Changing a nanobody against a Bifidobacterium RelE/ParE family toxin

The target is a type II toxin-antitoxin system RelE/ParE family toxin from an unclassified Bifidobacterium.

Target sequence: MKAKNRSGSYKVEILPSALRDVEQIVTYIAKSLENRSAALRYADNFYTTFEDLAQLPYSRPLYGAPGTLIHEYRRESVGNYEIFYWIEEAPRQVTVARVIYARRDISKQLK

Starting nanobody (VHH), numbered sequentially along the chain: QVQLVESGGGLVQPGRSLRLSCAASGYLFGLLEIAWYRQAPGKQRELVASILLSGLTNYADSVKGRFTISRDNGKNTVYLQMNSLKPEDTAVYYCNVPRDNYWGQGTQVTVSS

Co-folded model of the target and the binder:
Amino acid sequence: MKAKNRSGSYKVEILPSALRDVEQIVTYIAKSLENRSAALRYADNFYTTFEDLAQLPYSRPLYGAPGTLIHEYRRESVGNYEIFYWIEEAPRQVTVARVIYARRDISKQLK
Amino acid sequence: QVQLVESGGGLVQPGRSLRLSCAASGYLFGLLEIAWYRQAPGKQRELVASILLSGLTNYADSVKGRFTISRDNGKNTVYLQMNSLKPEDTAVYYCNVPRDNYWGQGTQVTVSS
Repeated sequence: MKAKNRSGSYKVEILPSALRDVEQIVTYIAKSLENRSAALRYADNFYTTFEDLAQLPYSRPLYGAPGTLIHEYRRESVGNYEIFYWIEEAPRQVTVARVIYARRDISKQLK
Repeated sequence: QVQLVESGGGLVQPGRSLRLSCAASGYLFGLLEIAWYRQAPGKQRELVASILLSGLTNYADSVKGRFTISRDNGKNTVYLQMNSLKPEDTAVYYCNVPRDNYWGQGTQVTVSS
């Protein structure tokens, strides 16, 4: 493969927008669906996934057409939700921008 | 890797207030459940309060209505506001990440006349 997995040692930054997305999802599950145990499992799954991105950030497909967005987004799934992030190789940083319910119009949620 | 540092303990009179702080390092701190435990002399550690990313909180019955846990993810800090302190609240207070079993070194709170 020409594109080898570039693994290990990436810093993960979670933007305030992504933290707010996760907070809203977990609160919705815990309070609106009255399912605290599922809310805790989702919170743990998001955490684990963000740790995995620190190790293997290039392992997921690109999202969107080139030049339509400010960043080159990649997507990763957790249950019914999708995580959108981009990679900056020079600083070895992964930036998580949004976490969106998979059936929404994602083009209106990203810049 | 998370490192936890508690502060804000001290000697206070019954009925007074203290605010404990747990400062953390680590890039994923904002996603972690953070808990406060306490250990009085001769007793086992007991959960006092915990907080999730969503602001979901849990409190021991003995502190409900008196203690409030909160977090400021911009400062990587979790707080325990302790009001109406009683001698029974005397303990070393520890901040803890339950997921990874990380503990701070503790801060002493003493409530006496």

All structures and effects on binding described here are computed by a model, not measured.

1. D100S, in the binder's CDR3, scores below the starting design. The change trades a negative charge for a small, neutral hydroxyl group. The model cannot place either version reliably on the target, so there are no contacts to explain the difference. The binder keeps D100.

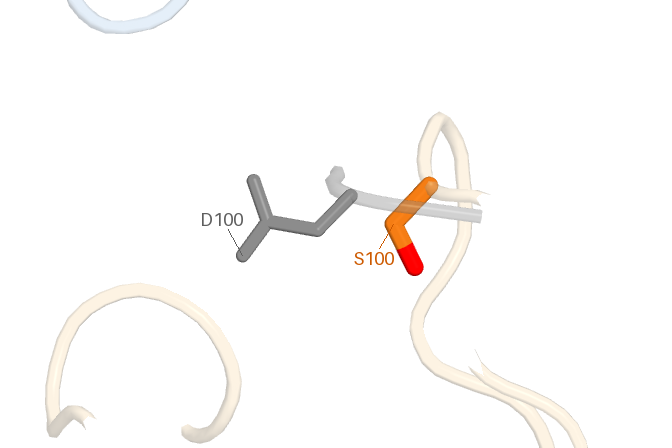
D100S with the old binder laid onto the new pose, the old side chain gray and the new one orange; target residues are blue in close-ups, but none is near enough to draw here. In every panel, a dashed line is a polar contact in that particular model; only those that persist from model to model count as bonds in the text.

2. G30S, in CDR1, makes the modelled interaction much stronger than that of the starting design. The nanobody now takes up a well-defined position, with its S30 resting against target L19. Serine offers a small side chain where glycine has none, and it restricts the backbone more, so it may both add contact and steady the loop. This becomes the best design so far.

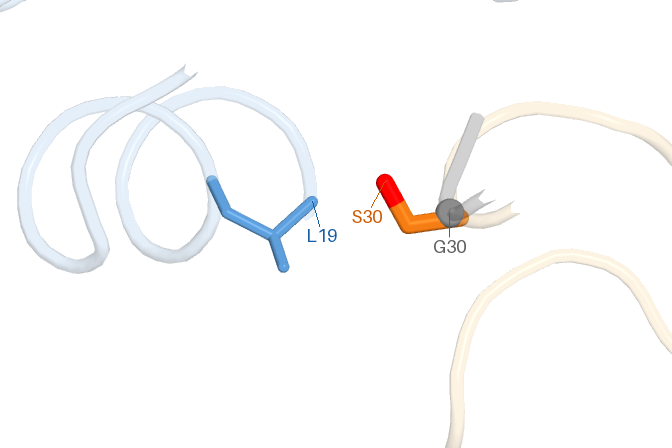
G30S in the binder, beside target L19.

3. L32T in CDR1 and L56H in CDR2 together score far below the best design so far. Before the changes, binder L32 lies against target Y47 and binder L56 against target A30. Afterwards, the model finds no dependable arrangement for the complex. Both replacements are more polar than leucine and probably suit these nonpolar contacts less well, though their effects cannot be separated. Both leucines stay.

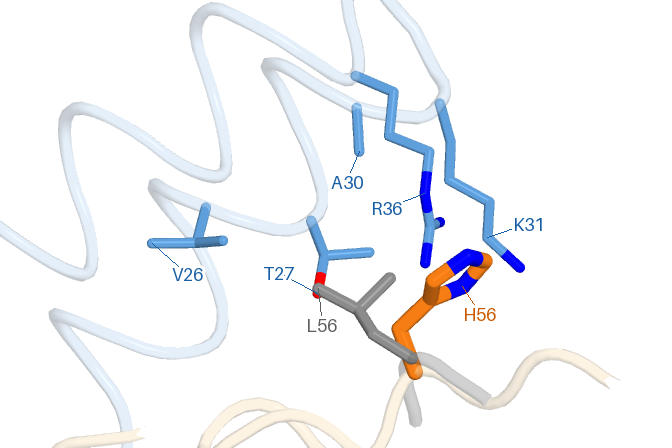
L56H, with the variant laid onto the earlier design's pose, near target V26, T27, A30, K31 and R36.

4. With L28I in CDR1 and L52M in CDR2, the modelled interaction gets much weaker. In the best design so far, binder L28 touches target I14 and Y47, while binder L52 touches target L40 and A43. The new design has no reliable placement. Both changes preserve hydrophobic character, so shape may be the issue: isoleucine branches closer to the backbone, and methionine is longer and more flexible. Either could be responsible, and neither is kept.

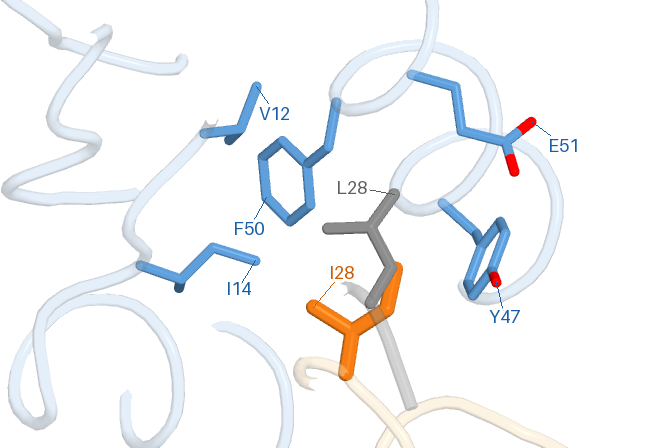
L28I among target V12, I14, Y47, F50 and E51.

5. Pairing L28I with the CDR2 change L53R gives a design that scores far below the best so far. Binder L53 had been lying against E23 and V26 on a target helix, and binder L28 against target I14 and Y47, but now the whole placement is uncertain. Arginine might seem a natural partner for the acidic E23, yet no dependable pairing emerges. With L28I also present, the loss cannot be assigned to arginine alone. Both changes are dropped.

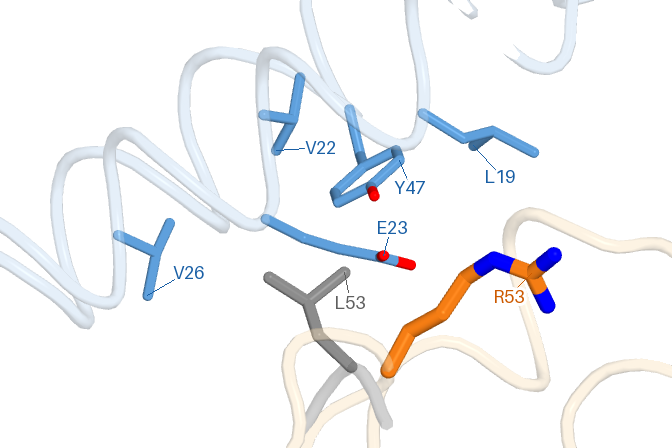
L53R with target L19, V22, E23, V26 and Y47.

6. L53Y, made alone on the G30S design, greatly weakens the modelled interaction. Where leucine meets target E23 and V26, tyrosine meets V22 and A43. Its neighbours shift too: binder L31 gains target L19 and binder S54 gains target V26, but S54 loses its hydrogen bond to target E23. Binder S30 and L52 also part from target L19 and A43, respectively. In this setting, the larger ring seems to fit only by disturbing the contacts around it, and the change is not carried forward.

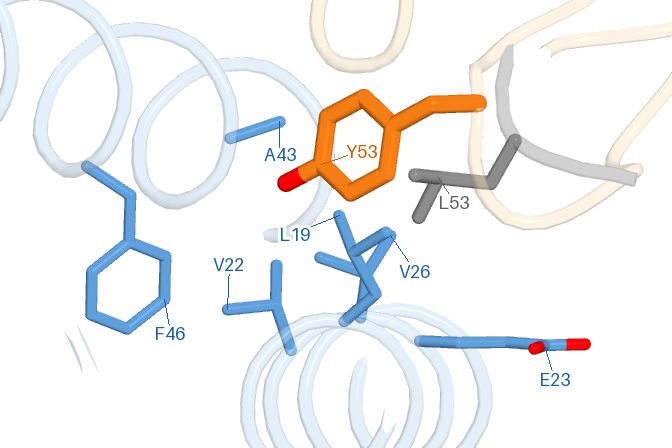
L53Y with target L19, V22, E23, V26, A43 and F46.

7. E33Y in CDR1 and G55S in CDR2 together score above the best design so far. Binder E33 has no consistent partner, whereas Y33 sits against L40 on a target helix. Binder G55 only grazes target E23 and K31, and S55 makes no lasting contact. Nearby, binder L52, L53 and L56 gain contacts with target V26, V22 and K31, respectively. Replacing an unpaired charge with a ring that covers a leucine is a plausible benefit, but serine could also help by shaping CDR2. Both changes are carried forward with G30S.

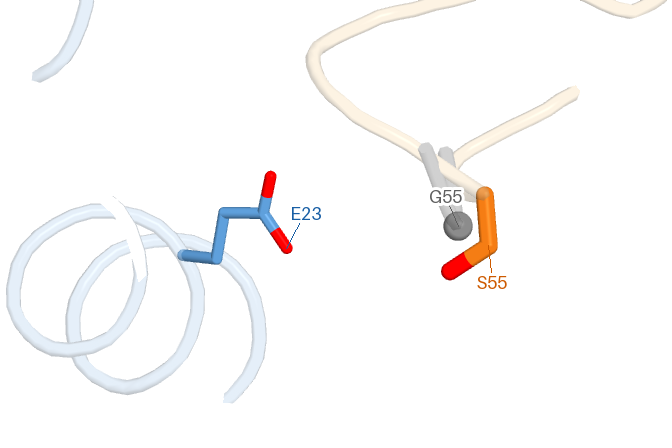
G55S in the binder, near target E23.

8. Y27W and L28Y, side by side in CDR1, leave the modelled interaction about the same. Binder Y27 touches target V12, hydrogen-bonds to its backbone and makes a backbone hydrogen bond with target Y47; W27 simply leans on Y47. Binder Y28 retains leucine's contacts with target V12, Y47 and E51, gives up I14 and F50, and gains a backbone hydrogen bond to Y47. Binder L31 also picks up target L19. Gains and losses appear to balance, and the best design so far is unchanged.

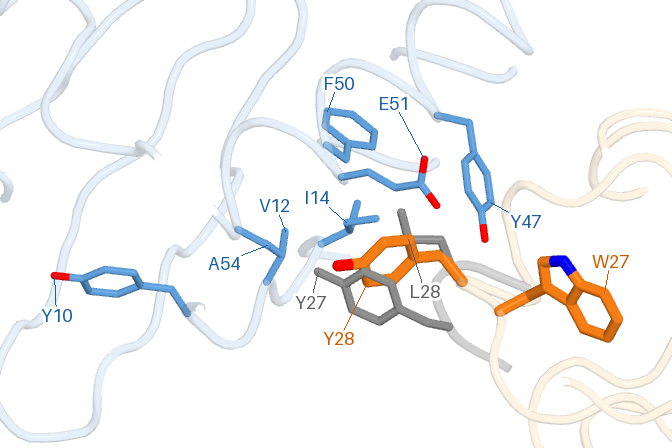
Y27W and L28Y, with target residues including V12, I14, Y47, F50 and E51.

9. The CDR1 change L31Y scores far below the best design so far. Binder L31 sits in a hydrophobic patch formed by target I14, Y47 and F50. Tyrosine keeps these partners and reaches target L19 as well, while binder L52 loses target V26. The contacts alone hardly explain so large a drop. The ring may crowd the patch, or its hydroxyl may be buried without a partner. L31 is retained.

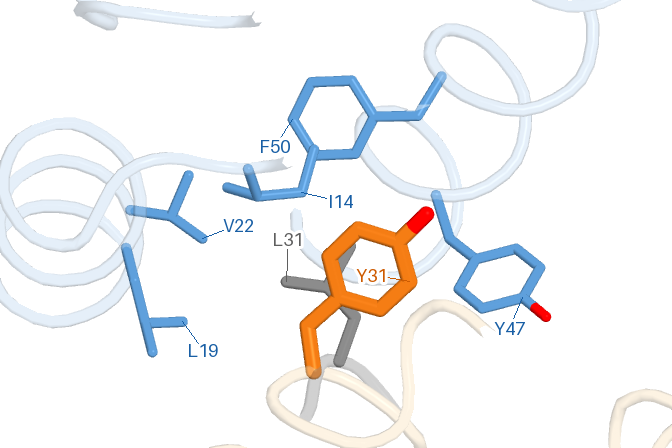
L31Y among target I14, L19, V22, Y47 and F50.

10. L53K makes the modelled interaction much weaker. The binder's leucine lies along target V22, E23 and V26, and with lysine in its place the model no longer settles on a position for the nanobody. This time the charged residue is the only change. Although E23 is acidic, it is flanked by valines, and the cost of burying a charge against them probably outweighs any attraction. The change is dropped.

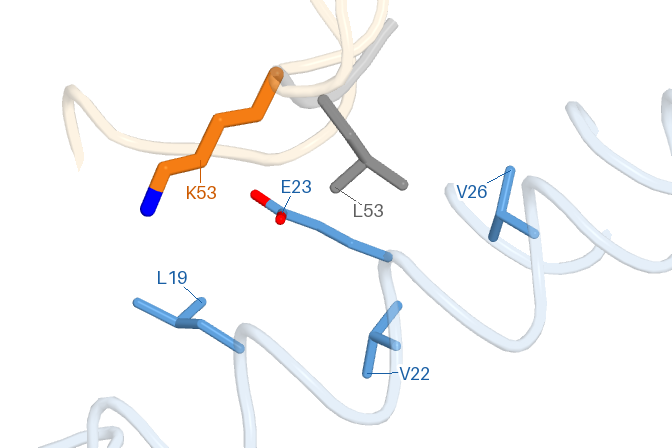
L53K beside target L19, V22, E23 and V26.

11. A design carrying L56Q in CDR2 scores far below the best so far. Binder L56 spreads across target V26, T27, A30 and K31, and glutamine exchanges all that packing for a hydrogen bond to T27. A polar group must give up bonds to water to make such a bond, so the net gain is probably too small to replace the leucine's nonpolar contact. L56 stays.

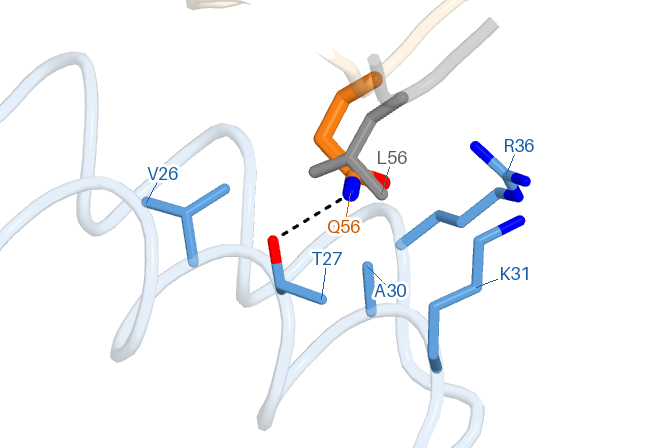
L56Q with target V26, T27, A30, K31 and R36.

12. L53F scores about level with the best design so far. Phenylalanine preserves the contacts with target V22, E23 and V26 and adds L19. Elsewhere, binder L31 loses target I14, and binder L52 loses target V26 and L40. The site can evidently hold an uncharged ring in this design, although the extra reach seems to be offset by looser packing nearby. The change is not adopted.

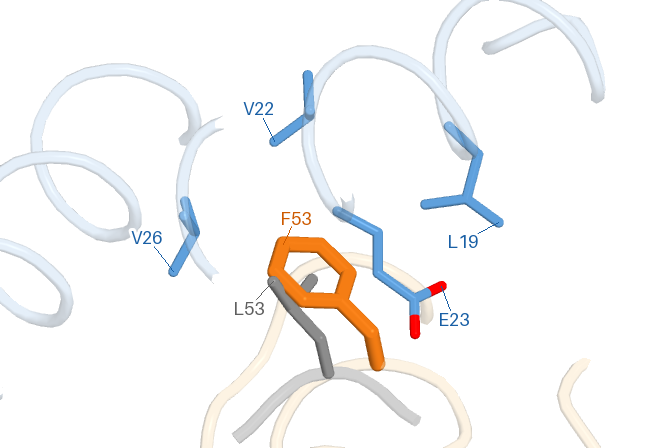
L53F beside target L19, V22, E23 and V26.

13. With L28A in CDR1, the modelled interaction gets weaker. Binder L28 spans target V12, I14, Y47, F50 and E51, while alanine reaches only Y47. Binder Y27 takes over the contacts with F50 and E51, and binder L31 moves from target I14 to L19. Binder S30 and L53 lose target L19 and V22, respectively. The neighbours appear to compensate only partly for the missing bulk, and L28 is kept.

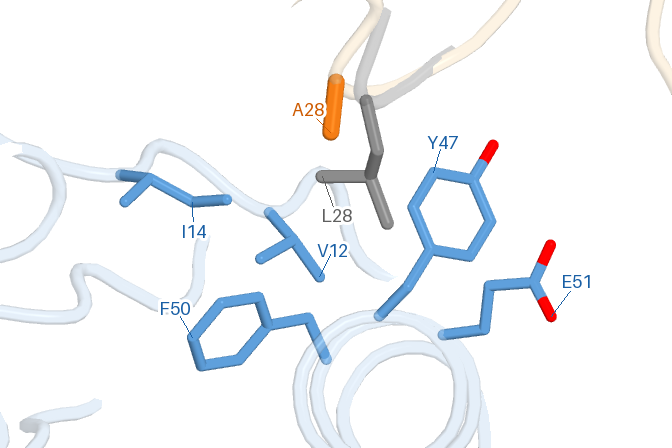
L28A among target V12, I14, Y47, F50 and E51.

14. L53Y, now made on the design containing G30S, E33Y and G55S, scores above the best so far. Tyrosine keeps leucine's contacts with target V22, E23 and V26. Binder S55 gains both side-chain and backbone hydrogen bonds to target E23, and binder L28 gains a backbone hydrogen bond to target Y47. These seem to outweigh the packing that binder Y27, L28 and L52 lose with target V12, I14 and V26, respectively. The same change scores far below its parent in design 6, so its effect depends on E33Y, G55S or both. The new bonds hint at S55 without isolating it. L53Y is carried forward.

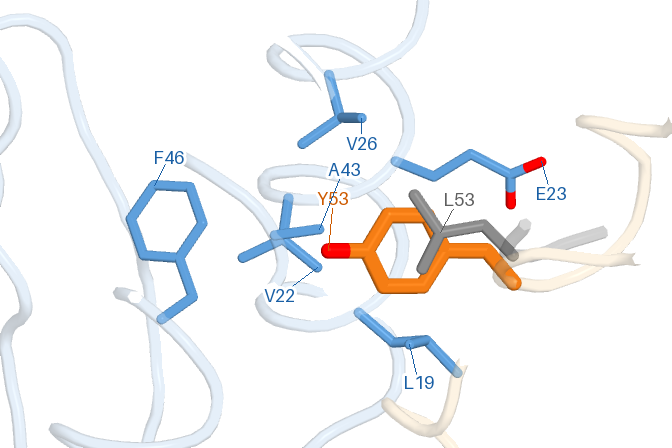
L53Y with target L19, V22, E23, V26, A43 and F46.

15. L31W in CDR1 sharply weakens the modelled interaction. Tryptophan holds on to target I14, Y47 and F50 and extends to L19 and V22, while binder L56 gains target K31. However, binder L28 loses its backbone hydrogen bond to target Y47 and its packing against F50 and E51. As with tyrosine at this position, a larger side chain touches more of the target but scores lower, which suggests limited room in the patch. The binder keeps L31.

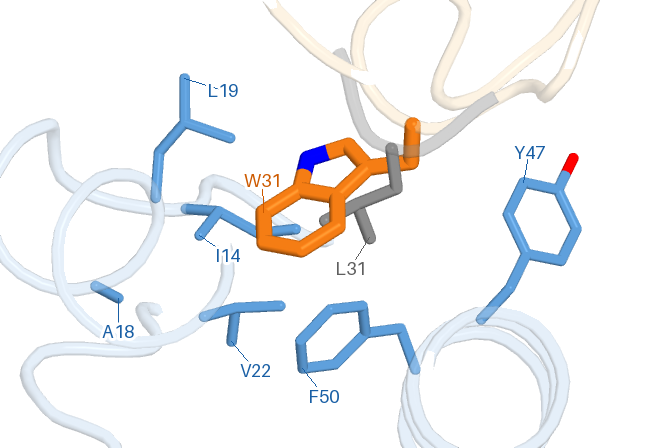
L31W among target I14, A18, L19, V22, Y47 and F50.

16. S30G, which restores the starting residue in CDR1, scores below the best design so far. Serine rests against target L19, whereas glycine only brushes it. Binder Y33 loses its packing with target L40, and the backbone hydrogen bond to target Y47 passes from binder L28 to Y27, which also regains its contacts with target V12. These shifts support the idea that serine helps position the loop, although this design still docks without it. S30 stays.

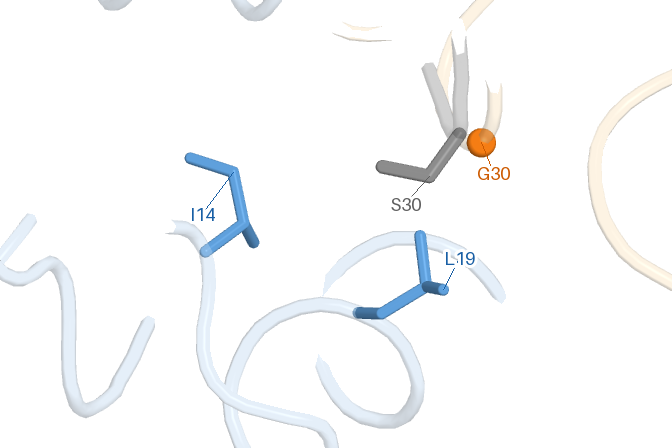
S30G near target I14 and L19.

17. Y53R in CDR2 scores far below the best design so far. The binder's tyrosine covers target V22, E23 and V26, but with arginine the nanobody's placement becomes unreliable. Together with the lysine in design 10, this suggests that the site behaves mainly as a packing surface, poorly suited to a long, charged side chain despite the nearby glutamate. Y53 is retained.

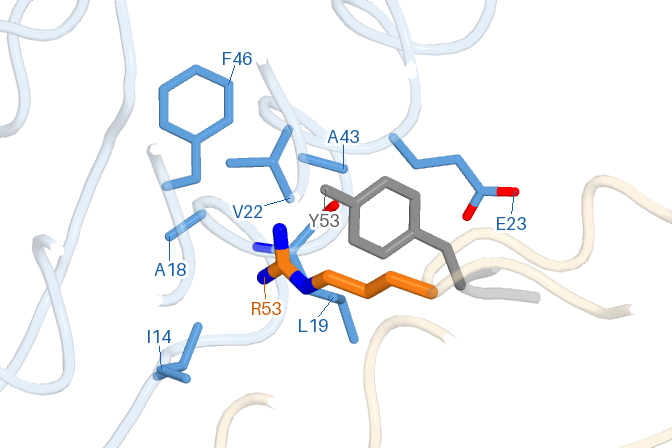
Y53R, with the variant laid onto the earlier design's pose, near target residues including L19, V22, E23, A43 and F46.

18. When S50N in CDR2 is combined with R99A in CDR3, the modelled interaction gets much weaker. Binder S50 scarcely reaches target R36, whereas N50 hydrogen-bonds to it and binder N58 comes to lie against it. Binder R99 forms a salt bridge with target D44, lies against Y47 and hydrogen-bonds to T48; alanine leaves only a faint contact with D44. The backbone hydrogen bonds from binder L28 to target Y47 and from binder S54 to target E23 also disappear. Losing the arginine is the likelier cause, but neither change is tested alone. Both are dropped.

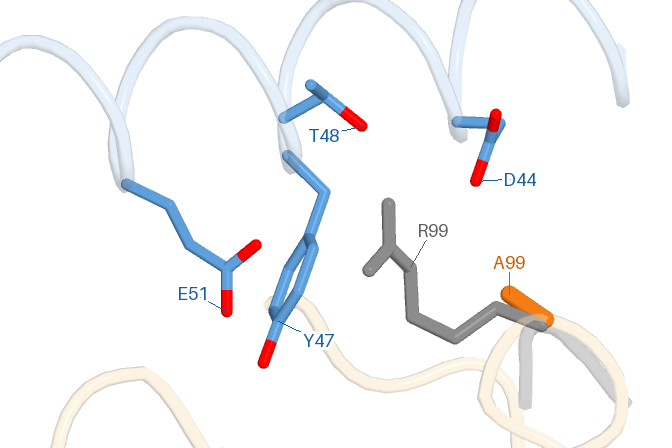
R99A with target D44, Y47, T48 and E51.

The best design overall is design 14, which carries G30S, E33Y, L53Y and G55S. It scores far above the starting nanobody, and its interface is predicted with confidence.

Final sequence: QVQLVESGGGLVQPGRSLRLSCAASGYLFSLLYIAWYRQAPGKQRELVASILYSSLTNYADSVKGRFTISRDNGKNTVYLQMNSLKPEDTAVYYCNVPRDNYWGQGTQVTVSS

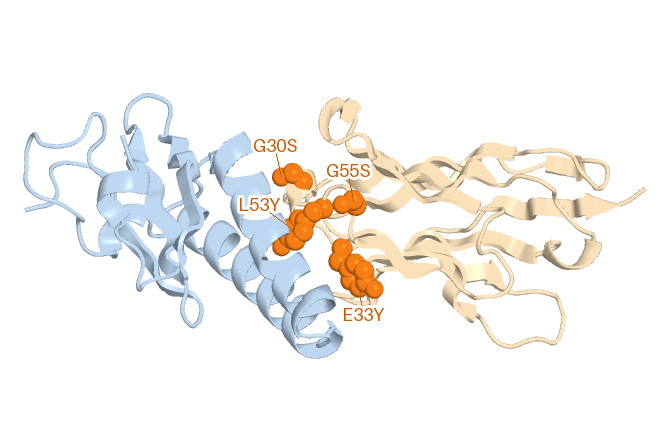
The whole final complex, with the target pale blue, the binder pale orange and the side chains that differ from the start shown as orange spheres.

Against this target, the predictions favor well-fitted hydrophobic side chains on a largely helical surface, supported by polar contacts. In CDR1, they favor leucines at binder positions 28, 31 and 32, gathered around target Y47 and the neighbouring V12, I14 and F50. Position 28 needs more bulk than alanine, and tolerates tyrosine when paired with W27. Position 31 does much better with leucine than with tyrosine or tryptophan. Serine is preferred to glycine at position 30, against target L19. Binder Y33, introduced together with S55, covers target L40 and hydrogen-bonds to target R36.

In CDR2, the predictions favor an uncharged packing residue at position 53, against target V22, E23 and V26. Leucine and phenylalanine score alike, and tyrosine does best once Y33 and S55 are present. Binder S54 and S55 satisfy target E23 with hydrogen bonds, while binder L52 and L56 cover target A43 and V26. In CDR3, R99 links target D44, Y47 and T48 and appears worth preserving.

The predictions argue against a positive charge at binder position 53, a large ring at 31, trimming 28 or 30, and exchanging the packing of L56 for a polar contact. They also favor judging each change in the design that will carry it, since the same tyrosine at position 53 weakens the modelled interaction in one background and strengthens it in another.